Substitutions in an antibody Fv against a Brevibacillus HPr protein

The target is an HPr family phosphocarrier protein from Brevibacillus.

Target sequence: MRMKKRLSITLRRALEPERMRNIVAKANQFDSYILIEHQNVQINAKSRLSTFGFFGAKQGETIVISAAGADAEEALEDLRSFLASE

Starting Fv, with heavy (H:) and light (L:) chains each numbered sequentially: VH: QVQLVQSGAEVRKPGASVTVSCKTSGYTFTHLVIVWVRQAPGQGLEWMGVIDFDDGETYFAQKFKGRVTLTRDTSTSTVFMELSSLRSDDTAIYYCARLNVGVRRGFLYTYFDFWGQGTLVTVSS VL: DIVMTQSPLSLPVTPGEAASISCRSSQSLLTSNGNVALDWYLQKPGQSPQLLIYLLSDRFTGVPHRFSGSGSGTEFTLKISRVEAEDVGVYYCMQSYLTRTFGQGTKVEIK

Folding the sequences together gives this model.
């Protein structure tokens, strides 16, 4: 059974390149496939290559994180908590 | 220990394409990410792009988008860099290198720790 | 792109002398968790580049302690406390904050 979940997050701080690298490190702790979307741009949250590009979501803007897999709900909650605490 | 062995020197005319191979070995249980860097004669280093060997995902420096293609062959553990529409200023030594990844204080950092021996590509009419 | 500017471009040294190489970035490489995404590479004559320093000041495995890196978010220095003959070559700073760009290189040679 494929578990697919989506979560919208309004950013308290911009997704600067270092925050993207932190998200990638955290996302790689899960088995689910994880995508981050902003303004029609999607990136694989587990890809080490995402750290070469700038994903320029600013403070107050909304991103959508989606996950598919057995641990999708846990992955989204962990990422939501991480982004909220920062 | 990771080793990167590149194909031999190439000579091309302007407008042609060239492919340089980078055969990888000596790794286990490690995701492999390969970057390409070039060096024109008497010049500095210039990053061209990156490929994740596991899934084939790529990312390119803006200067090279549309002219460079990176591919891999999982059965031979080889990465290929193709540069098309060659110009004389594409004459350079082309290097492949491994992107190593670590985490420090929650920050995913990277560096290039193992390099191939380089492949001279000469573009002349 | 983040532009990296090195100085000097040529640095003749006498063995046993200290050497200092500067690098500047067009924007800050400092992260909010205190990391600086600035690395140093050495290319010895006829060889491929090799990593010396990563994250501003961390020496890569096997790099002698005579090499040290320091700096701010936009200004960086590589120091060689006592230059040896095997240290000749071209030194490059590289930013790994966003994409990857190298400085122009500093050629260190025995005078």
């Amino acid at each position: 059974m494929r578990m697919k979940k989506r979560l919208s997050i309004t950013l308290r701080r911009a997704l600067e390149p270092e925050r993207m690298r932190n998200i990638v490190a955290k996302a790689n702790q899960f088995d689910s496939y994880i995508l981050i979307e902003h303004q029609n741009v999607q990136i694989n949250a587990k890809s080490r290559l995402s750290t070469f590009g700038f994903f320029g979501a600013k403070q107050g803007e909304t991103i959508v994180i989606s996950a598919a897999g057995a641990d999708a709900e846990e992955a989204l909650e962990d990422l939501r908590s991480f982004l909220a605490s920062e | 220990q990771v080793q990167l062995v590149q194909s031999g020197a190439e000579v091309r005319k302007p407008g042609a394409s060239v492919t340089v191979s980078c055969k990888t070995s000596g790794y286990t249980f490690t995701h492999l990410v390969i970057v390409w860097v070039r060096q024109a004669p008497g010049q500095g280093l210039e990053w061209m792009g990156v490929i994740d060997f596991d899934d084939g995902e790529t990312y390119f420096a803006q200067k090279f988008k549309g002219r460079v293609t990176l591919t891999r062959d999982t059965s031979t553990s080889t990465v290929f860099m193709e540069l098309s529409s060659l110009r004389s200023d594409d004459t350079a030594i082309y290097y492949c290198a491994r992107l190593n990844v670590g985490v420090r204080r929650g920050f995913l950092y990277t560096y290039f720790d193992f390099w191939g021996q380089g492949t001279l590509v000469t573009v002349s009419s | 792109d983040i532009v990296m500017t090195q100085s000097p471009l040529s640095l003749p040294v006498t063995p046993g002398e200290a050497a200092s190489i500067s690098c500047r970035s067009s924007q800050s490489l400092l992260t909010s968790n205190g990391n600086v995404a600035l690395d140093w590479y050495l290319q010895k004559p006829g060889q491929s580049p090799q990593l010396l320093i990563y994250l501003l000041s961390d020496r890569f495995t096997g790099v002698p302690h005579r090499f040290s890196g320091s700096g701010s978010g936009t200004e960086f220095t590589l120091k060689i406390s006592r230059v040896e003959a095997e240290d000749v070559g071209v030194y490059y700073c590289m930013q790994s904050y966003l994409t990857r760009t190298f400085g122009q290189g500093t050629k260190v040679e025995i005078k």

Every structure and outcome here comes from computation, and no affinity has been measured.

Trial 1 makes H:F107K and L:L98E in the starting design, the initial reference. Predicted affinity falls sharply. In the reference, H:F107 rests against target E18 and R21, and L:L98 against G53 and F54 (target residues carry no prefix). The variant cannot be placed reliably. Putting charges at hydrophobic contacts is a plausible cause, though the two effects cannot be separated.

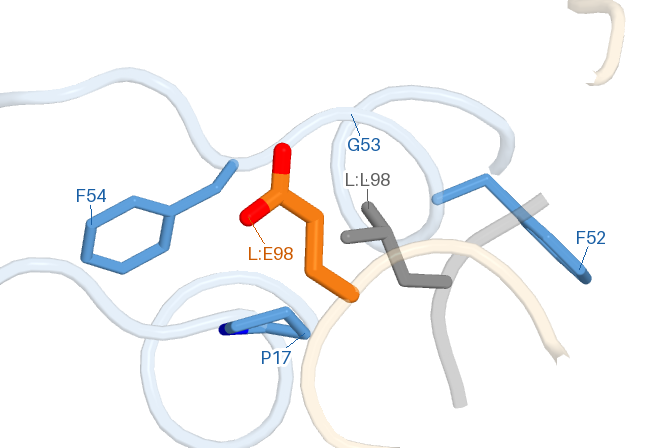
L:L98E with target P17, F52, G53 and F54, the old side chain in gray, the new in orange and the target residues in blue. Dashes in these pictures mark polar contacts in a single prediction; the description keeps to bonds found in a majority of the models.

Trial 2 tries L:R100W, and predicted affinity falls steeply. The arginine lies against F52, close to the like charge of R21. Tryptophan would remove that repulsion, yet no dependable complex emerges. Its rigid ring may not fit where the flexible arginine does.

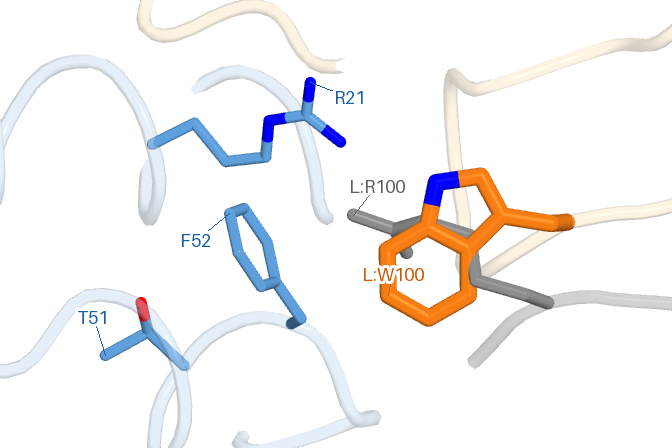
L:R100W with target R21, T51 and F52.

Trial 3 combines H:T28S, H:H31R and H:G106D. Predicted affinity rises, and all three enter the reference. H:S28 remains without a lasting contact. H:R31 trades packing against R48 for a nearby like charge, H:D106 grazes R21, N22 and A25, and H:F107 leaves E18. These contacts do not readily explain the gain, and no single substitution can be credited.

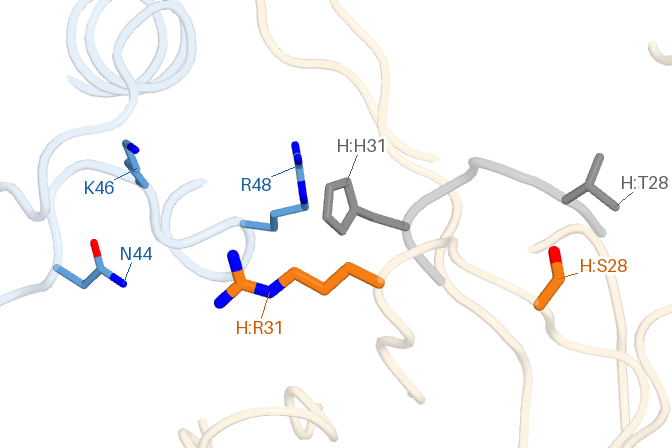
H:H31R and H:T28S with target N44, K46 and R48.

Trial 4 introduces H:T110F, with a large fall in predicted affinity. This CDR-H3 threonine sits against T51, and the variant has no trustworthy placement. The space may be too tight for a phenyl ring.

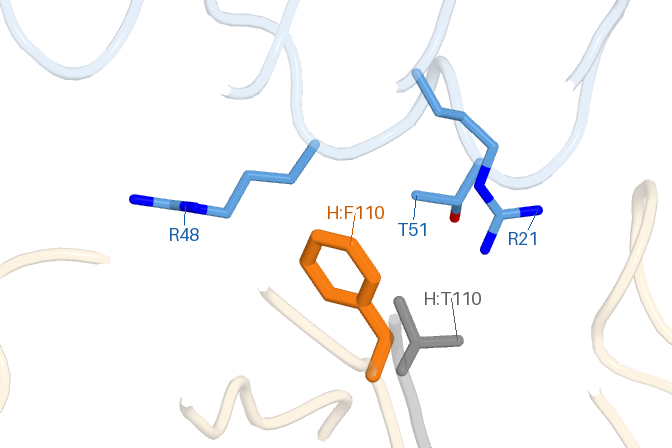
H:T110F laid onto the earlier design's pose, with target R21, R48 and T51.

Trial 5 pairs H:V101I with L:R100L. Predicted affinity falls far below the reference. H:I101 keeps the contact with R48. L:L100 still meets F52 but cannot make the arginine's hydrogen bonds to T51, and the neighboring backbone bond from L:T99 to F52 also goes. Losing these polar links is a likely cause, although the pair does not isolate it.

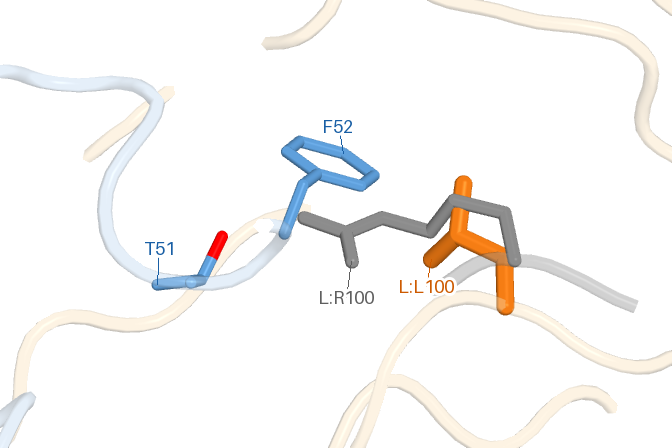
L:R100L with target T51 and F52.

Trial 6 tests L:N33D. Predicted affinity is essentially unchanged, so the reference stays. The CDR-L1 asparagine only brushes E18 and N22, so there is probably little to lose, and the aspartate ends up near the negative E18 with no favorable partner.

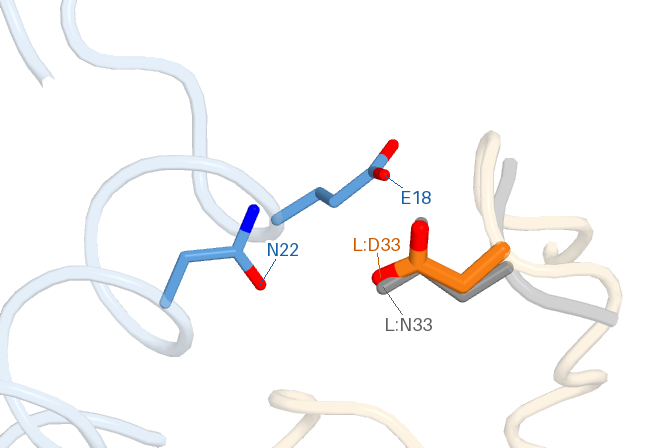
L:N33D with target E18 and N22.

Trial 7 repeats L:N33D alongside L:A37L. Predicted affinity rises, and both are carried forward. The leucine reaches R21, where alanine had no persistent contact, and L:D33 now hydrogen-bonds to N22. H:D106 gains a backbone hydrogen bond to N22, a salt bridge with K26 and a hydrogen bond to Q29. Meanwhile L:Y97 loses its backbone bond to R21, and L:L98 leaves P17. Comparison with trial 6 credits L:A37L, at least when L:D33 is present. Supporting the long R21 side chain may settle this target helix against both chains.

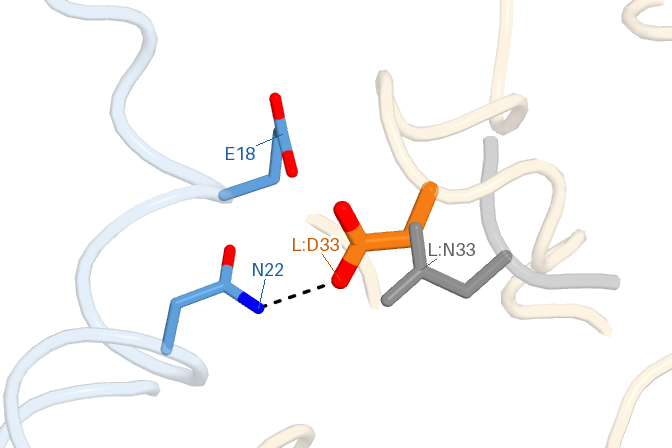
L:N33D beside target E18 and N22.

With L:S96N in trial 8, predicted affinity rises, and the variant becomes the reference. This CDR-L3 position keeps its backbone hydrogen bond to R21 and adds one through the side chain, presumably because the amide reaches farther than the hydroxyl. L:D33 also gains a salt bridge with R19.

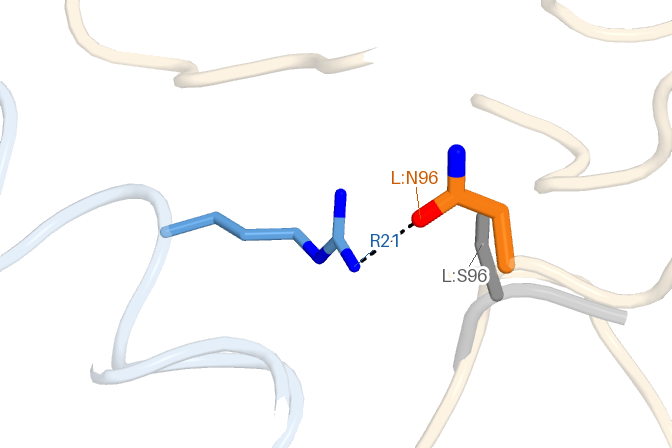
L:S96N with target R21.

Trial 9 makes H:Y59V and L:R100L, and predicted affinity falls sharply. The CDR-H2 tyrosine covers F52 and G53, whereas valine meets L49 and F52. L:L100 again lacks the bond to T51, and the links gained in trial 8 disappear. Either substitution could be responsible.

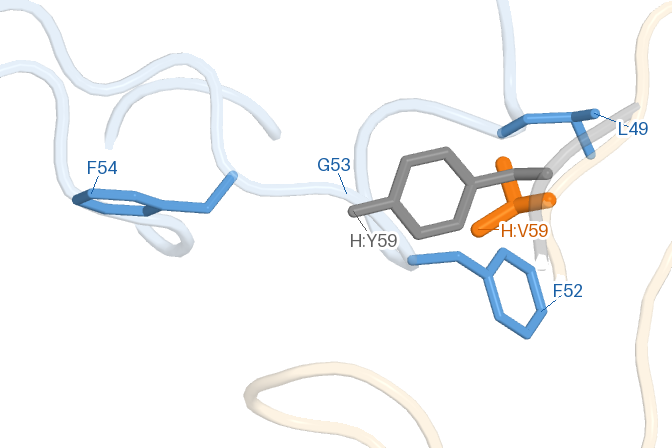
H:Y59V with target L49, F52, G53 and F54.

Trial 10 joins H:Y59V to H:T110F. The fall in predicted affinity is large, and the modelled complex is too uncertain to read. Removing a ring from F52 and G53 while adding one near R21 and T51 may leave a gap at one site and crowd the other.

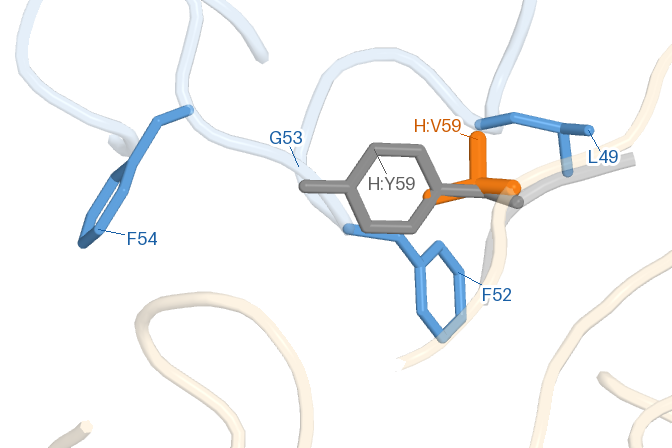
H:Y59V shown with target L49, F52, G53 and F54.

Trial 11 takes H:V101I alone. Predicted affinity holds level, and the substitution is not kept. Isoleucine lies against R48 as valine does, though H:V103 loses touch with A25. This tolerance points to L:R100L as the main liability in trial 5.

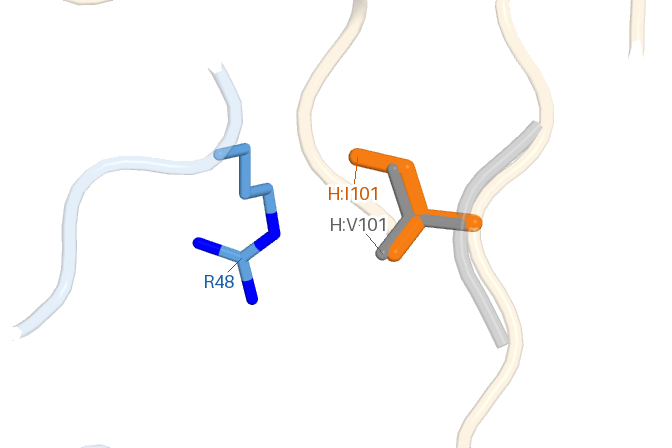
H:V101I with target R48.

Trial 12 combines H:V101I, H:T110F and L:S32A. Predicted affinity falls steeply. H:F110 reaches T51 and F52, but the Fv moves on the target: H:V50 and H:E57 leave L49, H:Y59 leaves F52, and H:I101 slips off R48. L:A32 has only a backbone bond to E18, where serine bonded to E18 and R19. The new ring seems to find room at the expense of established contacts.

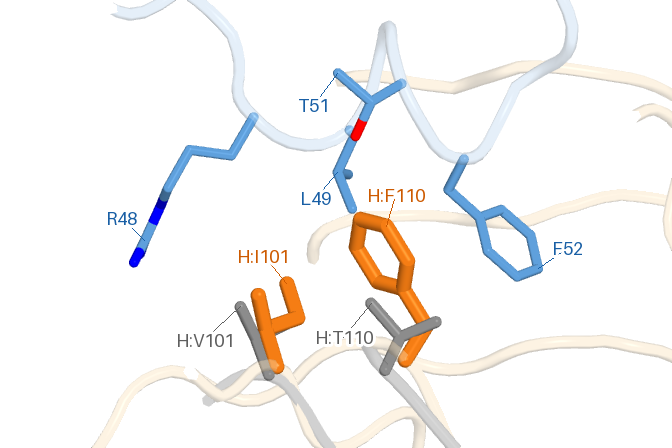
H:T110F and H:V101I with target R48, L49, T51 and F52, the old binder laid onto the new pose.

Trial 13 applies H:T110F by itself, and predicted affinity falls far. Threonine only skims R21 and T51 in this reference, yet the variant again yields no reliable binding geometry. Light contact apparently does not imply spare room.

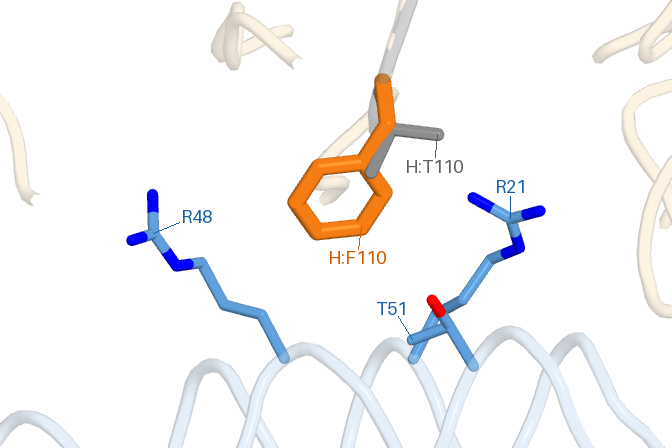
H:T110F with target R21, R48 and T51.

Trial 14 isolates H:Y59V, which brings a sharp fall in predicted affinity. Valine touches L49 but gives up F52 and G53. H:E57 loses both S47 and L49, and H:L108 loses its backbone bond to R21. The tyrosine's broad ring probably helps seat this part of the target in a way a short, branched side chain cannot.

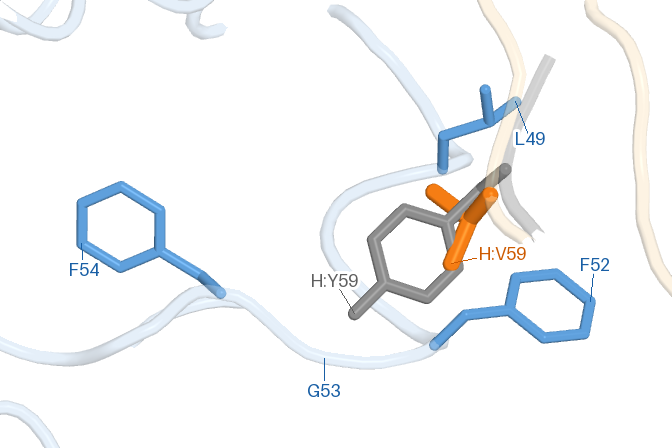
H:Y59V alongside target L49, F52, G53 and F54.

Trial 15 makes H:S28T, H:D55L and L:S32A. Predicted affinity falls heavily. H:T28 has no stable contact, and H:L55, at a previously unengaged position, just grazes N44. L:A32 lacks the serine hydroxyl and bonds only to E18, through backbone. The L:D33 salt bridge with R19 and the H:E57 contact with L49 also vanish. A weakened CDR-L1 network may contribute, but the heavy-chain substitutions cannot be excluded.

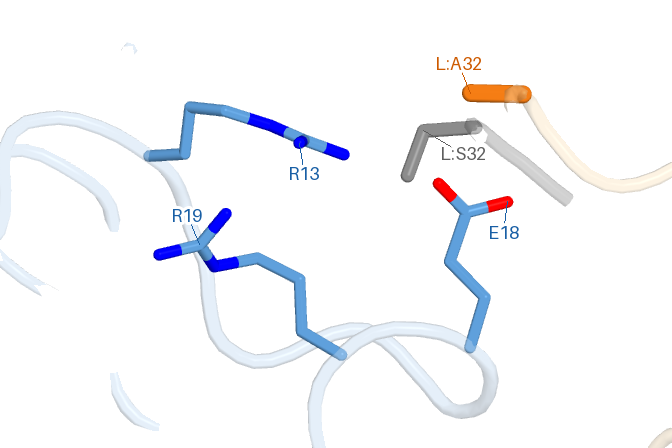
L:S32A with target R13, E18 and R19.

In trial 16, H:L32F, predicted affinity falls. The CDR-H1 leucine does not engage the target, and phenylalanine hardly reaches R48. L:D33 loses its salt bridge with R19, but the local contacts offer no clear explanation.

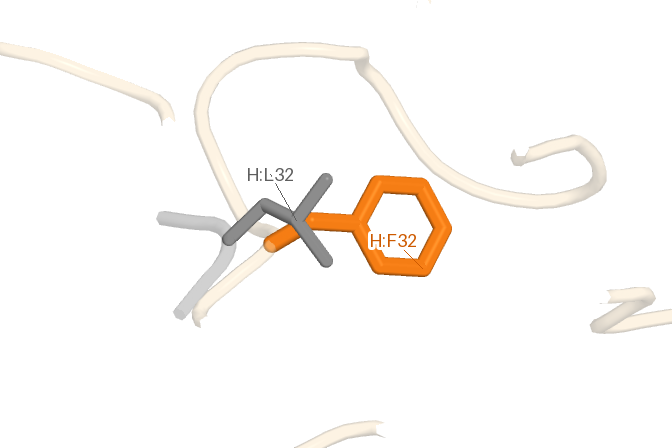
H:L32F, with no target residue close enough to draw.

Trial 17 brings together H:V101I, H:T110F and L:R100L. Predicted affinity falls, though less than in the earlier H:T110F trials. H:I101 stays on R48, H:F110 contacts R21 and F52, and L:L100 keeps F52 without bonding to T51. The H:L108 backbone bond to R21 and the L:D33 salt bridge are lost. The smaller L:L100 may make room for the ring, easing the damage without undoing it.

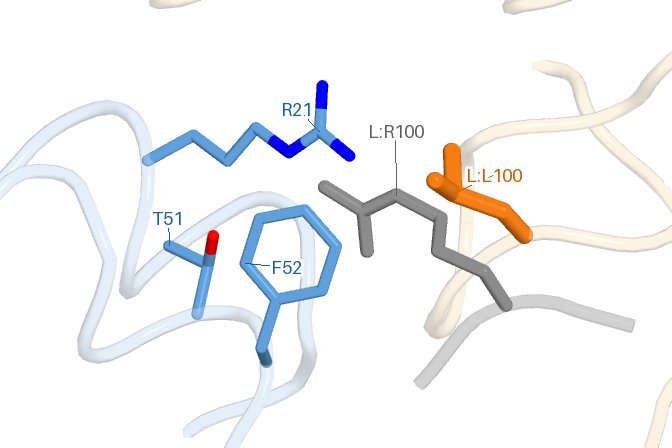
L:R100L with target R21, T51 and F52.

Trial 18 makes H:D106G, L:T31D and L:V36I, and predicted affinity falls. The Fv adopts another placement. Glycine gives up the aspartate's links to N22, K26 and Q29. L:D31 exchanges threonine's packing on E18 for a glancing contact with E16, and L:I36, like the valine, stays off the target. Both the lost polar links and an added acid near glutamates could matter.

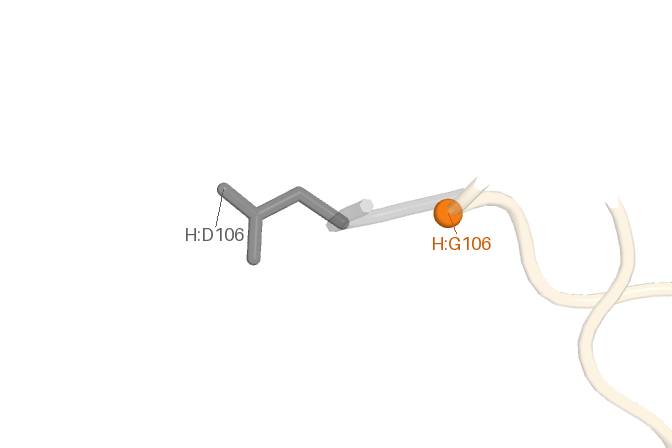
H:D106G, the old binder laid onto the new pose, with no target residue near enough to draw.

The best design is the reference set in trial 8, with predicted affinity far above that of the start. It carries H:T28S, H:H31R, H:G106D, L:N33D, L:A37L and L:S96N.

Final sequence: VH: QVQLVQSGAEVRKPGASVTVSCKTSGYSFTRLVIVWVRQAPGQGLEWMGVIDFDDGETYFAQKFKGRVTLTRDTSTSTVFMELSSLRSDDTAIYYCARLNVGVRRDFLYTYFDFWGQGTLVTVSS VL: DIVMTQSPLSLPVTPGEAASISCRSSQSLLTSDGNVLLDWYLQKPGQSPQLLIYLLSDRFTGVPHRFSGSGSGTEFTLKISRVEAEDVGVYYCMQNYLTRTFGQGTKVEIK

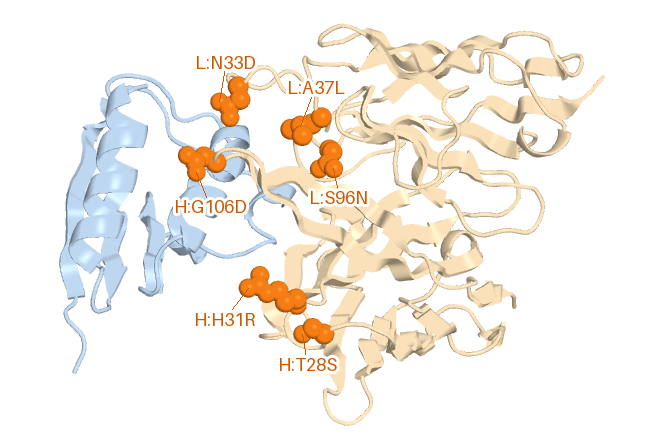
The whole final complex, with the target pale blue, the binder pale orange and the side chains that differ from the start as orange spheres.

The predictions favor a binder that holds two patches of this target. Around L49 and F52 they favor hydrophobic and aromatic cover, supplied by H:V35, H:W47, H:V50, H:Y59 and H:L99, with L:L98 over G53 and F54. Polar links border this patch: H:E57 to S47, H:D52 to R48, the L:T99 backbone to F52, and L:R100 to T51. Arginine is preferred at that last position despite nearby R21. Either valine or isoleucine serves at H:101.

Along the helix from E18 to Q29, the predictions favor surrounding R21 with packing from L:L37, H:F107 and H:L108 and hydrogen bonds from L:N96. Short polar or acidic side chains suit the rest, with L:S32 at E18 and R19, L:D33 at R19 and N22, and H:D106 at N22, K26 and Q29.

They disfavor phenylalanine at H:110 or H:32, valine at H:59, and leucine or tryptophan at L:100. Charges at H:107 and L:98, and removal of the polar groups of L:S32 or H:D106, also look unfavorable, although that evidence comes only from combined substitutions.